The starting design was a 93-residue minibinder that lay against its target, a head-tail adaptor from Actinomycetes, along two helices.

Target sequence: MGIPAWLLRHEITVEPYEGSGANGPIYGDARTVRCFLDEGRTAVRNSEGREVTAEAVAYCPLDAGIGTEDRVTALGRESRVLTVKRRDGGGLPTPDHLEVALQ

Starting binder sequence: HRLSARQKRDLRAFIRVILTRFEEIAAEGDPDEDEMLSLLRNFLRIVRFLREQPNVRVDHDGIIRTLRRRVRQRDVSDVDEVRRQFRRVIDAL

The predicted pose of the binder on its target:
Amino acid sequence: MGIPAWLLRHEITVEPYEGSGANGPIYGDARTVRCFLDEGRTAVRNSEGREVTAEAVAYCPLDAGIGTEDRVTALGRESRVLTVKRRDGGGLPTPDHLEVALQ
Amino acid sequence: HRLSARQKRDLRAFIRVILTRFEEIAAEGDPDEDEMLSLLRNFLRIVRFLREQPNVRVDHDGIIRTLRRRVRQRDVSDVDEVRRQFRRVIDAL
């Protein structure tokens, strides 16, 4: 069971990270994603096991296609995706969503 | 805005699934505490949303205060307390 669609009250802009070039990160075309945005500061663990501070968390549909290092604009503020946690029960009644932590 | 009966049913179902997953993780031999904390944050975000809904009557501030403190302390050890707070919201919907 996923987040009820009517609860996805916020819209964020996502530019997928496509690697690094000589002048810094390269991003693909922007797209919009509906989400349930939580702007509270929270501690999250990144893939290296280090605790980092997220300034917001976006609860997104599983199919949002958001990855670590993507550039996200939420409520006019541009930030980087710190972590993406996939909550997927594989068909079991679980709270299915992507949890996207934003710098 | 007032939540419809359907919206209340949707939220009850989603909140029950969050609690069930929290309890399943808590029962594992090596519980993933980061996932448990993430589930609590998701629930707390829903409670903050419900605070703005005039037809949901529950002690939102008390629930938020209790569970936010546990999240800040990274304390997921009292599963019975978490279940009680979830049940308060489920029963109010």

The binder's first helix covered a largely nonpolar surface formed by the target's N-terminal residues, notably Trp6, and the loop around its Pro95. The second helix crossed the target's strands, meeting aromatic Phe36 and Tyr59 among charged residues such as Asp38, Arg87 and Glu99. All structures and outcomes here were computed rather than measured, with changes in binding inferred from how a structure prediction model scored each variant's interface. Each round edited the best design so far, called the incumbent.

## Round 1: D10A and R41F

The edits D10A and R41F made a variant far inferior by the score, and neither was kept. In the incumbent, binder Asp10 lay against target Pro4 and hydrogen-bonded to Trp6, while binder Arg41 rested on target Thr42. An alanine side chain cannot form that hydrogen bond, a plausible cost, but the variant could not be placed reliably on the target, so its contacts were unknown.

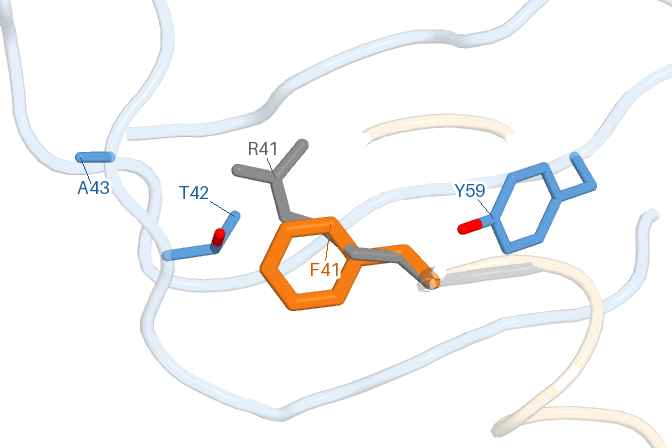
R41F overlaid on the incumbent's pose, with the old side chain in gray, the new one in orange, and target Thr42, Ala43 and Tyr59 in blue. In every panel, a dashed line is a polar contact in that particular model; some don't hold up in repeat predictions, and the text doesn't count them.

## Round 2: A13L and E35N

Together, A13L and E35N were predicted to destabilize the complex greatly. Ala13, on the binder's first helix, had touched target Met1, and Glu35, on the second, had lain against target Arg87. Leucine may have crowded the first site, and asparagine removed a negative charge beside an arginine. No dependable structure emerged to test either idea.

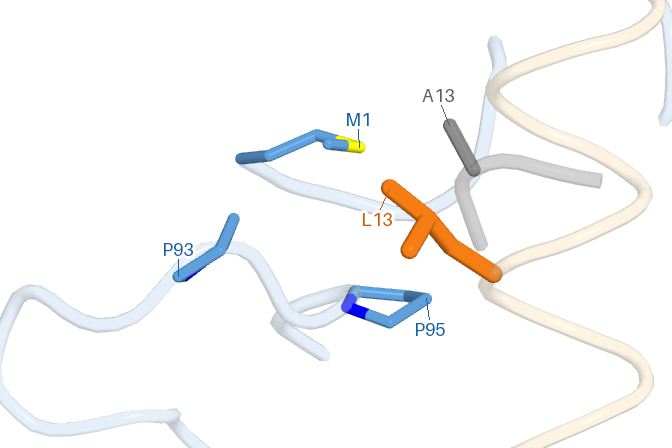
A13L beside target Met1, Pro93 and Pro95.

## Round 3: D10M and R41Y

The pair D10M and R41Y scored far below the incumbent. As in round 1, binder Asp10 lost its polar group beside target Trp6, and an aromatic ring replaced binder Arg41 near target Thr42. The new arrangement was uncertain, and because both positions again changed at once, their effects could not be separated.

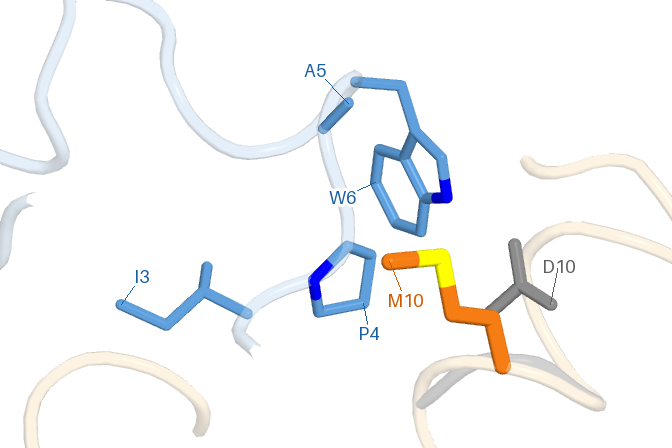
D10M overlaid on the incumbent's pose, near target Ile3, Pro4, Ala5 and Trp6.

## Round 4: E35Q and F49K

Combining E35Q with F49K brought a large predicted destabilization. Phe49, on the binder's second helix, had nestled among target Trp6, Leu7, Arg9 and Phe36. Lysine would bring a positive charge into a mostly hydrophobic site bordered by arginine, while glutamine would neutralize binder position 35 beside target Arg87. Both explanations remained inferences, since the model found no convincing placement.

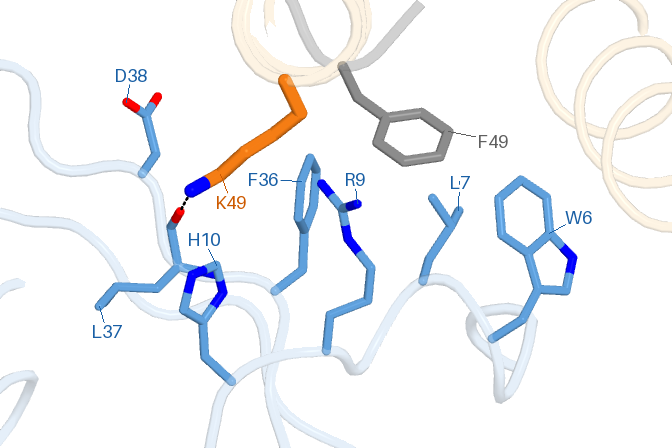
F49K among target Trp6, Leu7, Arg9 and Phe36.

## Round 5: L11F, R21M and R41K

With L11F, R21M and R41K, the design was far inferior by the score. Binder Leu11, Arg21 and Arg41 had contacted target Trp6, Pro95 and Thr42, respectively. Each replacement kept something of the original, whether hydrophobicity, a long flexible chain or charge, and the unresolved complex offered no explanation for the loss.

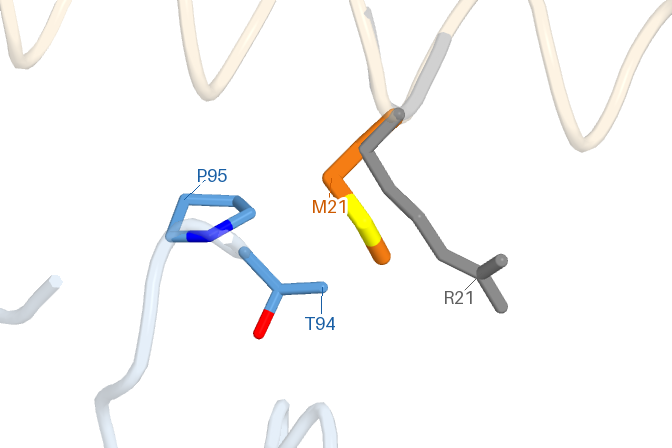
R21M overlaid on the incumbent's pose, beside target Thr94 and Pro95.

## Round 6: V17I and R41K

The edits V17I and R41K were predicted to be strongly destabilizing. Binder Val17 had fitted between target Met1 and the loop from Pro93 to Pro95. Isoleucine adds just one carbon there, and lysine preserves the charge near target Thr42, yet the binding geometry became uncertain. Every variant replacing binder Arg41 had so far fared badly, although none changed it alone.

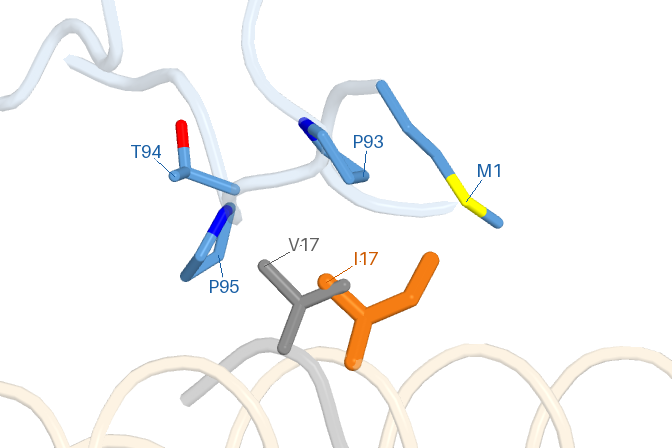
V17I with target Met1, Pro93, Thr94 and Pro95.

## Round 7: F14S, E35D and R48K

The variant carrying F14S, E35D and R48K fell far short of the incumbent's score. The ring of binder Phe14 had spanned target Gly2, Ile3, Pro4 and Pro95, a surface that serine is too small to cover. The other edits kept their charges but shortened the reach toward target Arg87 and Asp38. Without a trustworthy structure, any of the three could have contributed.

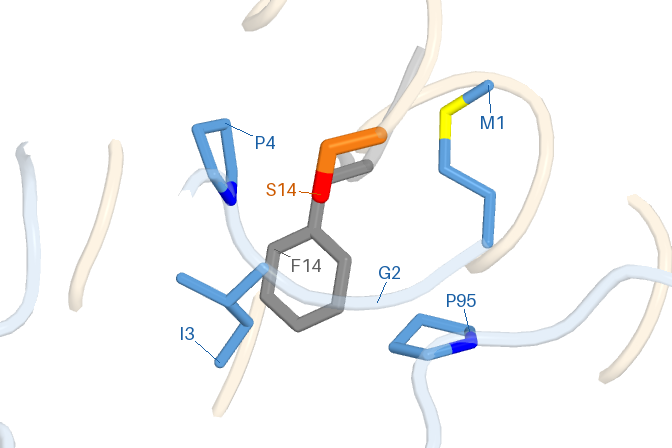
F14S facing target Met1 through Pro4, and Pro95.

## Round 8: R21V, R45H and R48P

A large predicted loss of stability followed R21V, R45H and R48P. Binder Arg21 had touched target Pro95, binder Arg45 had lain across target Phe36, Asp38 and Tyr59, and binder Arg48 had formed a salt bridge with that same Asp38. Proline cannot keep the bridge and may also have distorted the second helix, though the modelled complex was too uncertain to show this.

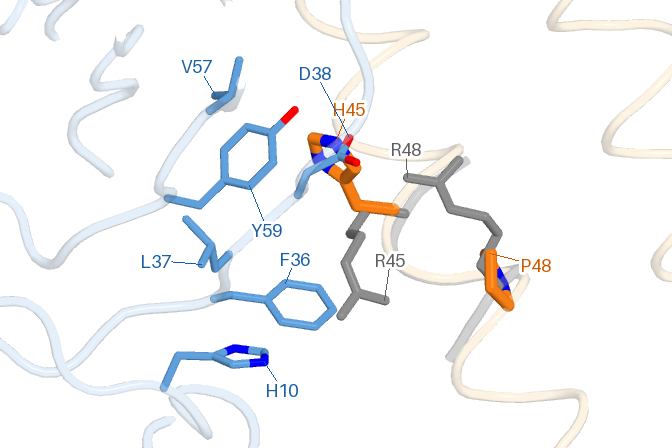
R45H and R48P overlaid on the incumbent's pose, near target Phe36, Leu37, Asp38 and Tyr59.

## Round 9: F14M and R21D

By the score, F14M with R21D was far inferior. Both original binder residues had rested on target Pro95. Methionine is hydrophobic but lacks a broad, rigid ring, and aspartate lacks the long aliphatic stem of arginine. Poorer packing was therefore a reasonable guess, but no new contacts could be assigned.

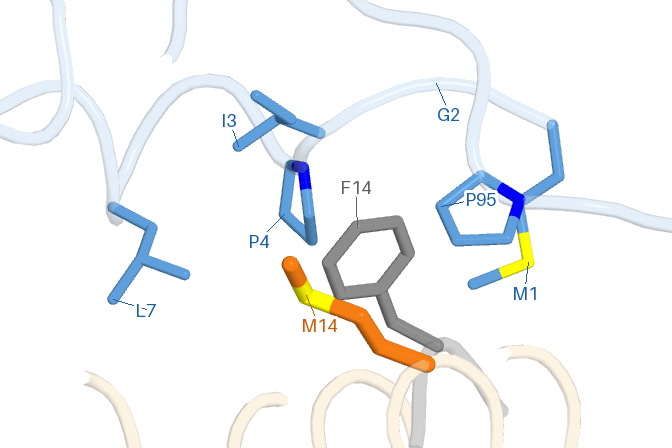
F14M near target Met1 through Pro4, Leu7 and Pro95.

## Round 10: L11F and R45H

Pairing L11F with R45H was predicted to destabilize the complex severely. Phenylalanine added bulk where binder Leu11 had met target Trp6, and histidine might not reach the backbone of target Leu37, to which binder Arg45 had hydrogen-bonded. The variant's position was poorly defined, leaving the cause open.

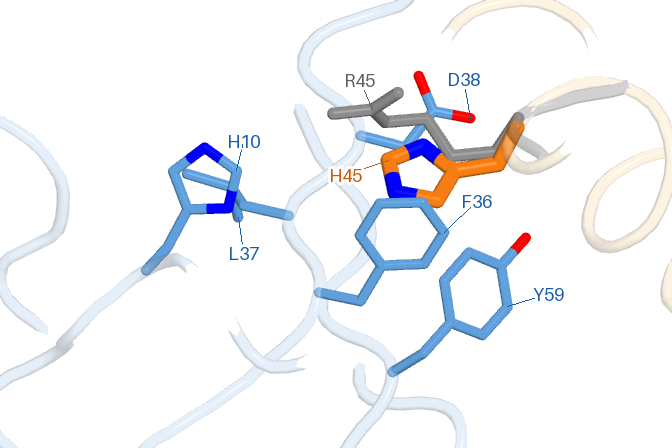
R45H overlaid on the incumbent's pose, with target Phe36, Leu37, Asp38 and Tyr59.

## Round 11: Q7D and R45K

The edits Q7D and R45K gave a far inferior score, so the starting design remained the incumbent. Aspartate put a short, charged side chain where binder Gln7 had leaned on target Trp6. Lysine kept the charge of binder Arg45 but lost the flat guanidinium group, which may have suited target Phe36 and Tyr59. Again there was no reliable geometry to inspect.

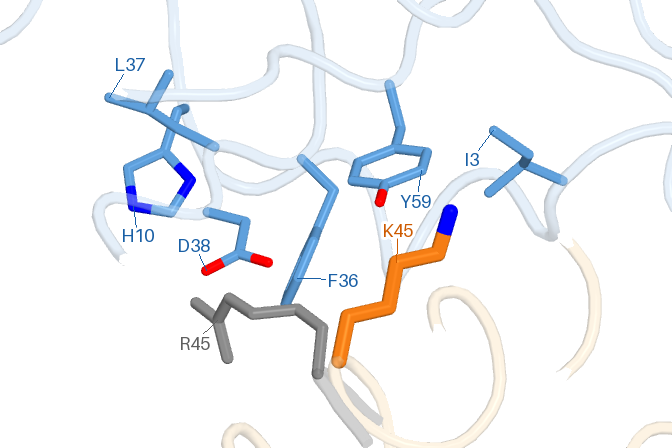
R45K beside target Phe36, Leu37, Asp38 and Tyr59.

## Round 12: L39F, N42Y and R74Q

Together, L39F, N42Y and R74Q were predicted to stabilize the complex greatly, and all three were carried forward. On the binder's second helix, Leu39 had only grazed target Pro95, whereas Phe39 lay against Arg87, Pro95 and His97. Binder Tyr42 retained asparagine's packing and backbone hydrogen bond with target Tyr59 and also reached Ile3, Phe36 and His97.

In a binder loop, Gln74 exchanged a salt bridge with target Glu51 for a hydrogen bond and removed a positive charge that had sat close to the target's Arg45. Fuller packing and reduced repulsion could both have helped, but no edit was tested alone.

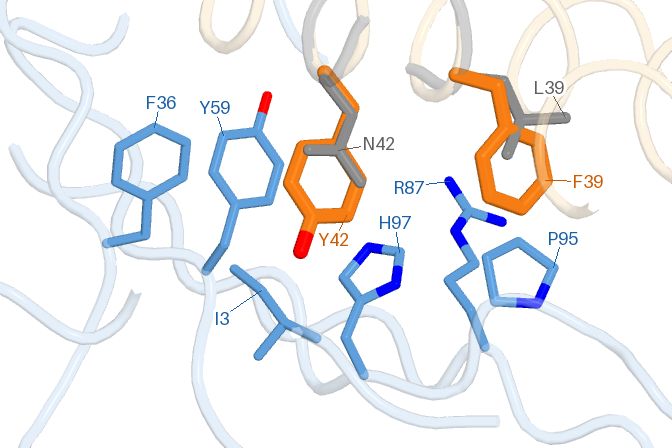
N42Y and L39F among target Ile3, Phe36, Tyr59, Arg87, Pro95 and His97.

## Round 13: Y42I and R45A

The variant with Y42I and R45A was superior by the score and became the incumbent. Binder Ile42 gave up target Phe36 but kept Ile3, His97 and Tyr59, including the backbone hydrogen bond. Binder Ala45 lost the hydrogen bond to the backbone of target Leu37, yet touched Phe36, Asp38 and Tyr59.

Elsewhere, binder Asp34 gained contact with target Lys85 and a backbone hydrogen bond to Arg87, against which binder Ser38 now also packed. The smaller side chains may have let the second helix settle more snugly on the strands. Arginine at binder position 45 was evidently dispensable in this setting.

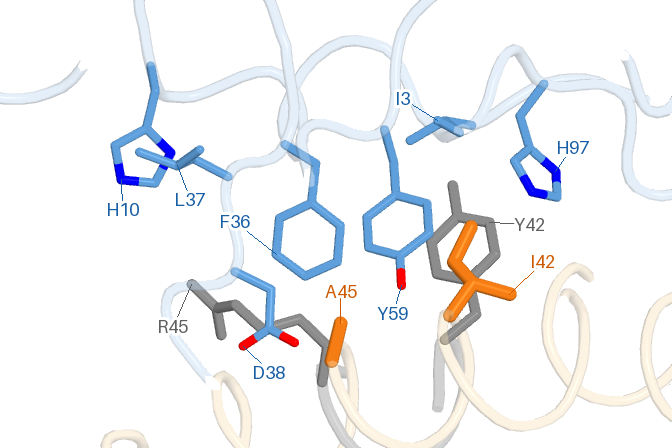
Y42I and R45A with target Ile3, Phe36, Leu37, Asp38, Tyr59 and His97.

## Round 14: Q7F, F14T and V17F

Introducing Q7F, F14T and V17F caused a large predicted destabilization, and the incumbent stood. Binder Phe7 still met target Trp6, but binder Thr14 lost target Gly2, Ile3 and Pro4. Binder Phe17 touched target Pro93 instead of Met1, Thr94 and Pro95.

The binder shifted, gaining contacts with target Asp88, Gly89 and Leu92, while its Leu3 left target Trp6 and its Asp10 lost the hydrogen bond there. Moving bulk from position 14 to 17 may have tipped the first helix away from the target's N-terminal segment.

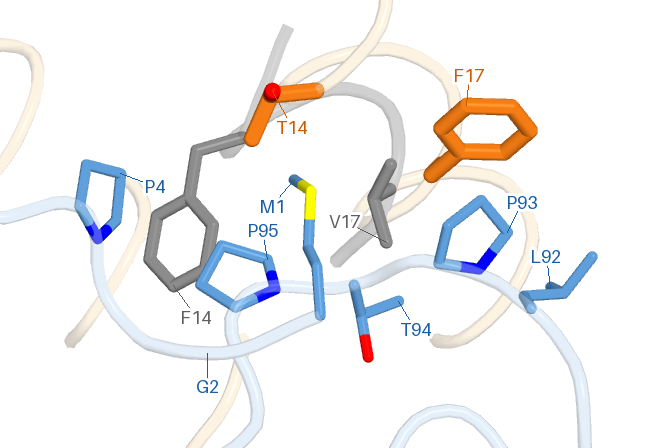
F14T and V17F near target Met1, Gly2, Pro4 and Leu92 through Pro95.

## Round 15: F14D and E35S

The combination of F14D and E35S was far inferior by the score and was dropped. Binder Asp14 retained only target Pro95, and binder Asp10 and Val17 also lost packing against the target's N-terminal residues. A hydrogen bond from binder Ser35 to target Arg87 and new contacts with target Leu92 and Pro93 did not compensate. The pattern again suggested that the Phe14 ring seated the first helix.

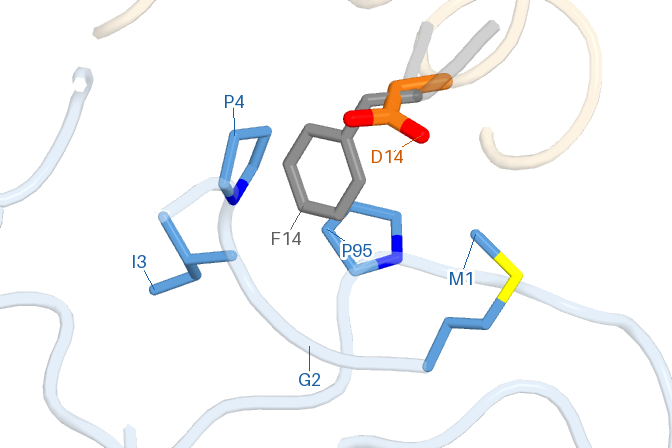
F14D facing target Met1 through Pro4, and Pro95.

## Round 16: I42Y and A45P

The edits I42Y and A45P were predicted to destabilize the complex sharply. Binder Tyr42 kept isoleucine's packing partners but lost the backbone hydrogen bond to target Tyr59. Binder Pro45 did not touch Tyr59, and binder Phe49 parted from target Phe36. Because tyrosine had been accommodated in round 12, the likelier cause was proline, which lacks the amide hydrogen needed within a helix.

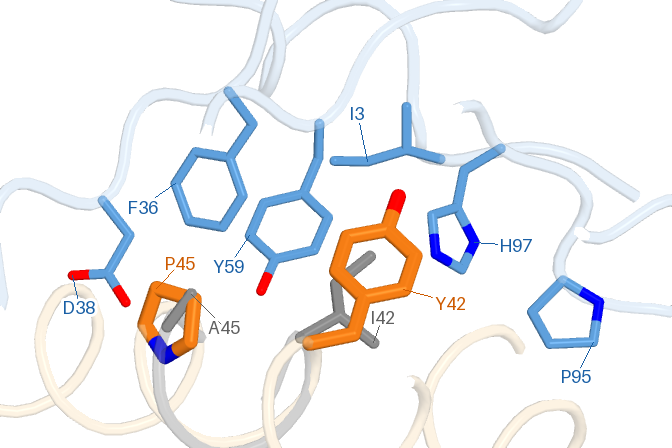
I42Y and A45P beside target Ile3, Phe36, Asp38, Tyr59 and His97.

## Round 17: V17K, I18Y and S38A

With V17K, I18Y and S38A, the score was far inferior, and the incumbent was retained. Binder Lys17 kept target Pro95 but lost Met1 and Thr94. Lacking a hydroxyl, binder Ala38 forfeited hydrogen bonds to target Arg87 and Glu99. Binder Asp34 also lost its backbone hydrogen bond to Arg87, and binder Arg41 now lay near that like charge. Disruption of this polar network may have outweighed a new hydrogen bond from binder Tyr18 to target His97.

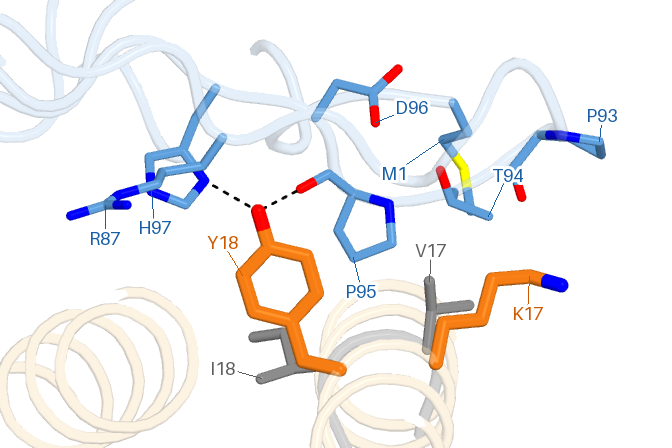
V17K and I18Y near target Met1, Arg87 and Pro93 through His97.

## The resulting design

The best design overall came from round 13. It differed from the start by L39F, N42I, R45A and R74Q, was far superior to it by the score, and had a confidently predicted interface.

Final binder sequence: HRLSARQKRDLRAFIRVILTRFEEIAAEGDPDEDEMLSFLRIFLAIVRFLREQPNVRVDHDGIIRTLRRRVRQQDVSDVDEVRRQFRRVIDAL

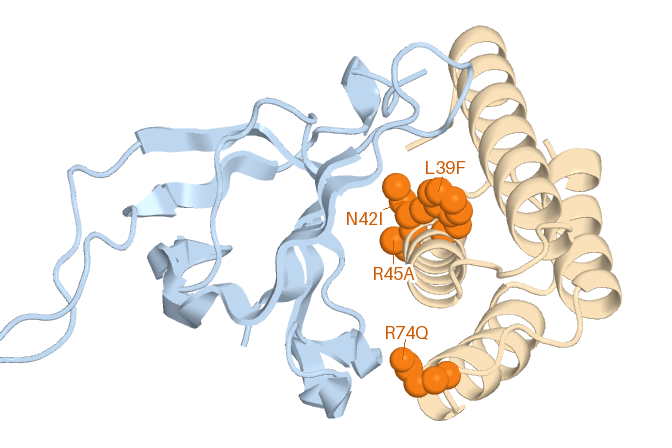
The whole final complex, with the target in pale blue, the binder in pale orange and the side chains that differ from the start as orange spheres.

On the binder's first helix, the predictions favored aromatic Phe14 and compact, nonpolar Val17 between the target's N-terminus and Pro95, with binder Asp10 hydrogen-bonding to target Trp6. On the second, they favored a hydrophobic face: Phe39 against target Pro95 and His97, Ile42 paired with a small Ala45 over target Tyr59, and Phe49 against target Trp6 and Phe36.

Polar partners bordered that face in the preferred model. Binder Asp34 formed salt bridges with target Lys85 and Arg87, binder Ser38 hydrogen-bonded to target Arg87 and Glu99, and binder Arg41 and Arg48 paired with target Glu99 and Asp38, respectively.

Since edits always came in groups, each single-position preference remained an inference. Within that limit, the predictions favored binders that preserved these polar partners and avoided proline in the second helix, loss of the rings at positions 14 and 49, and bulk or charge at position 17.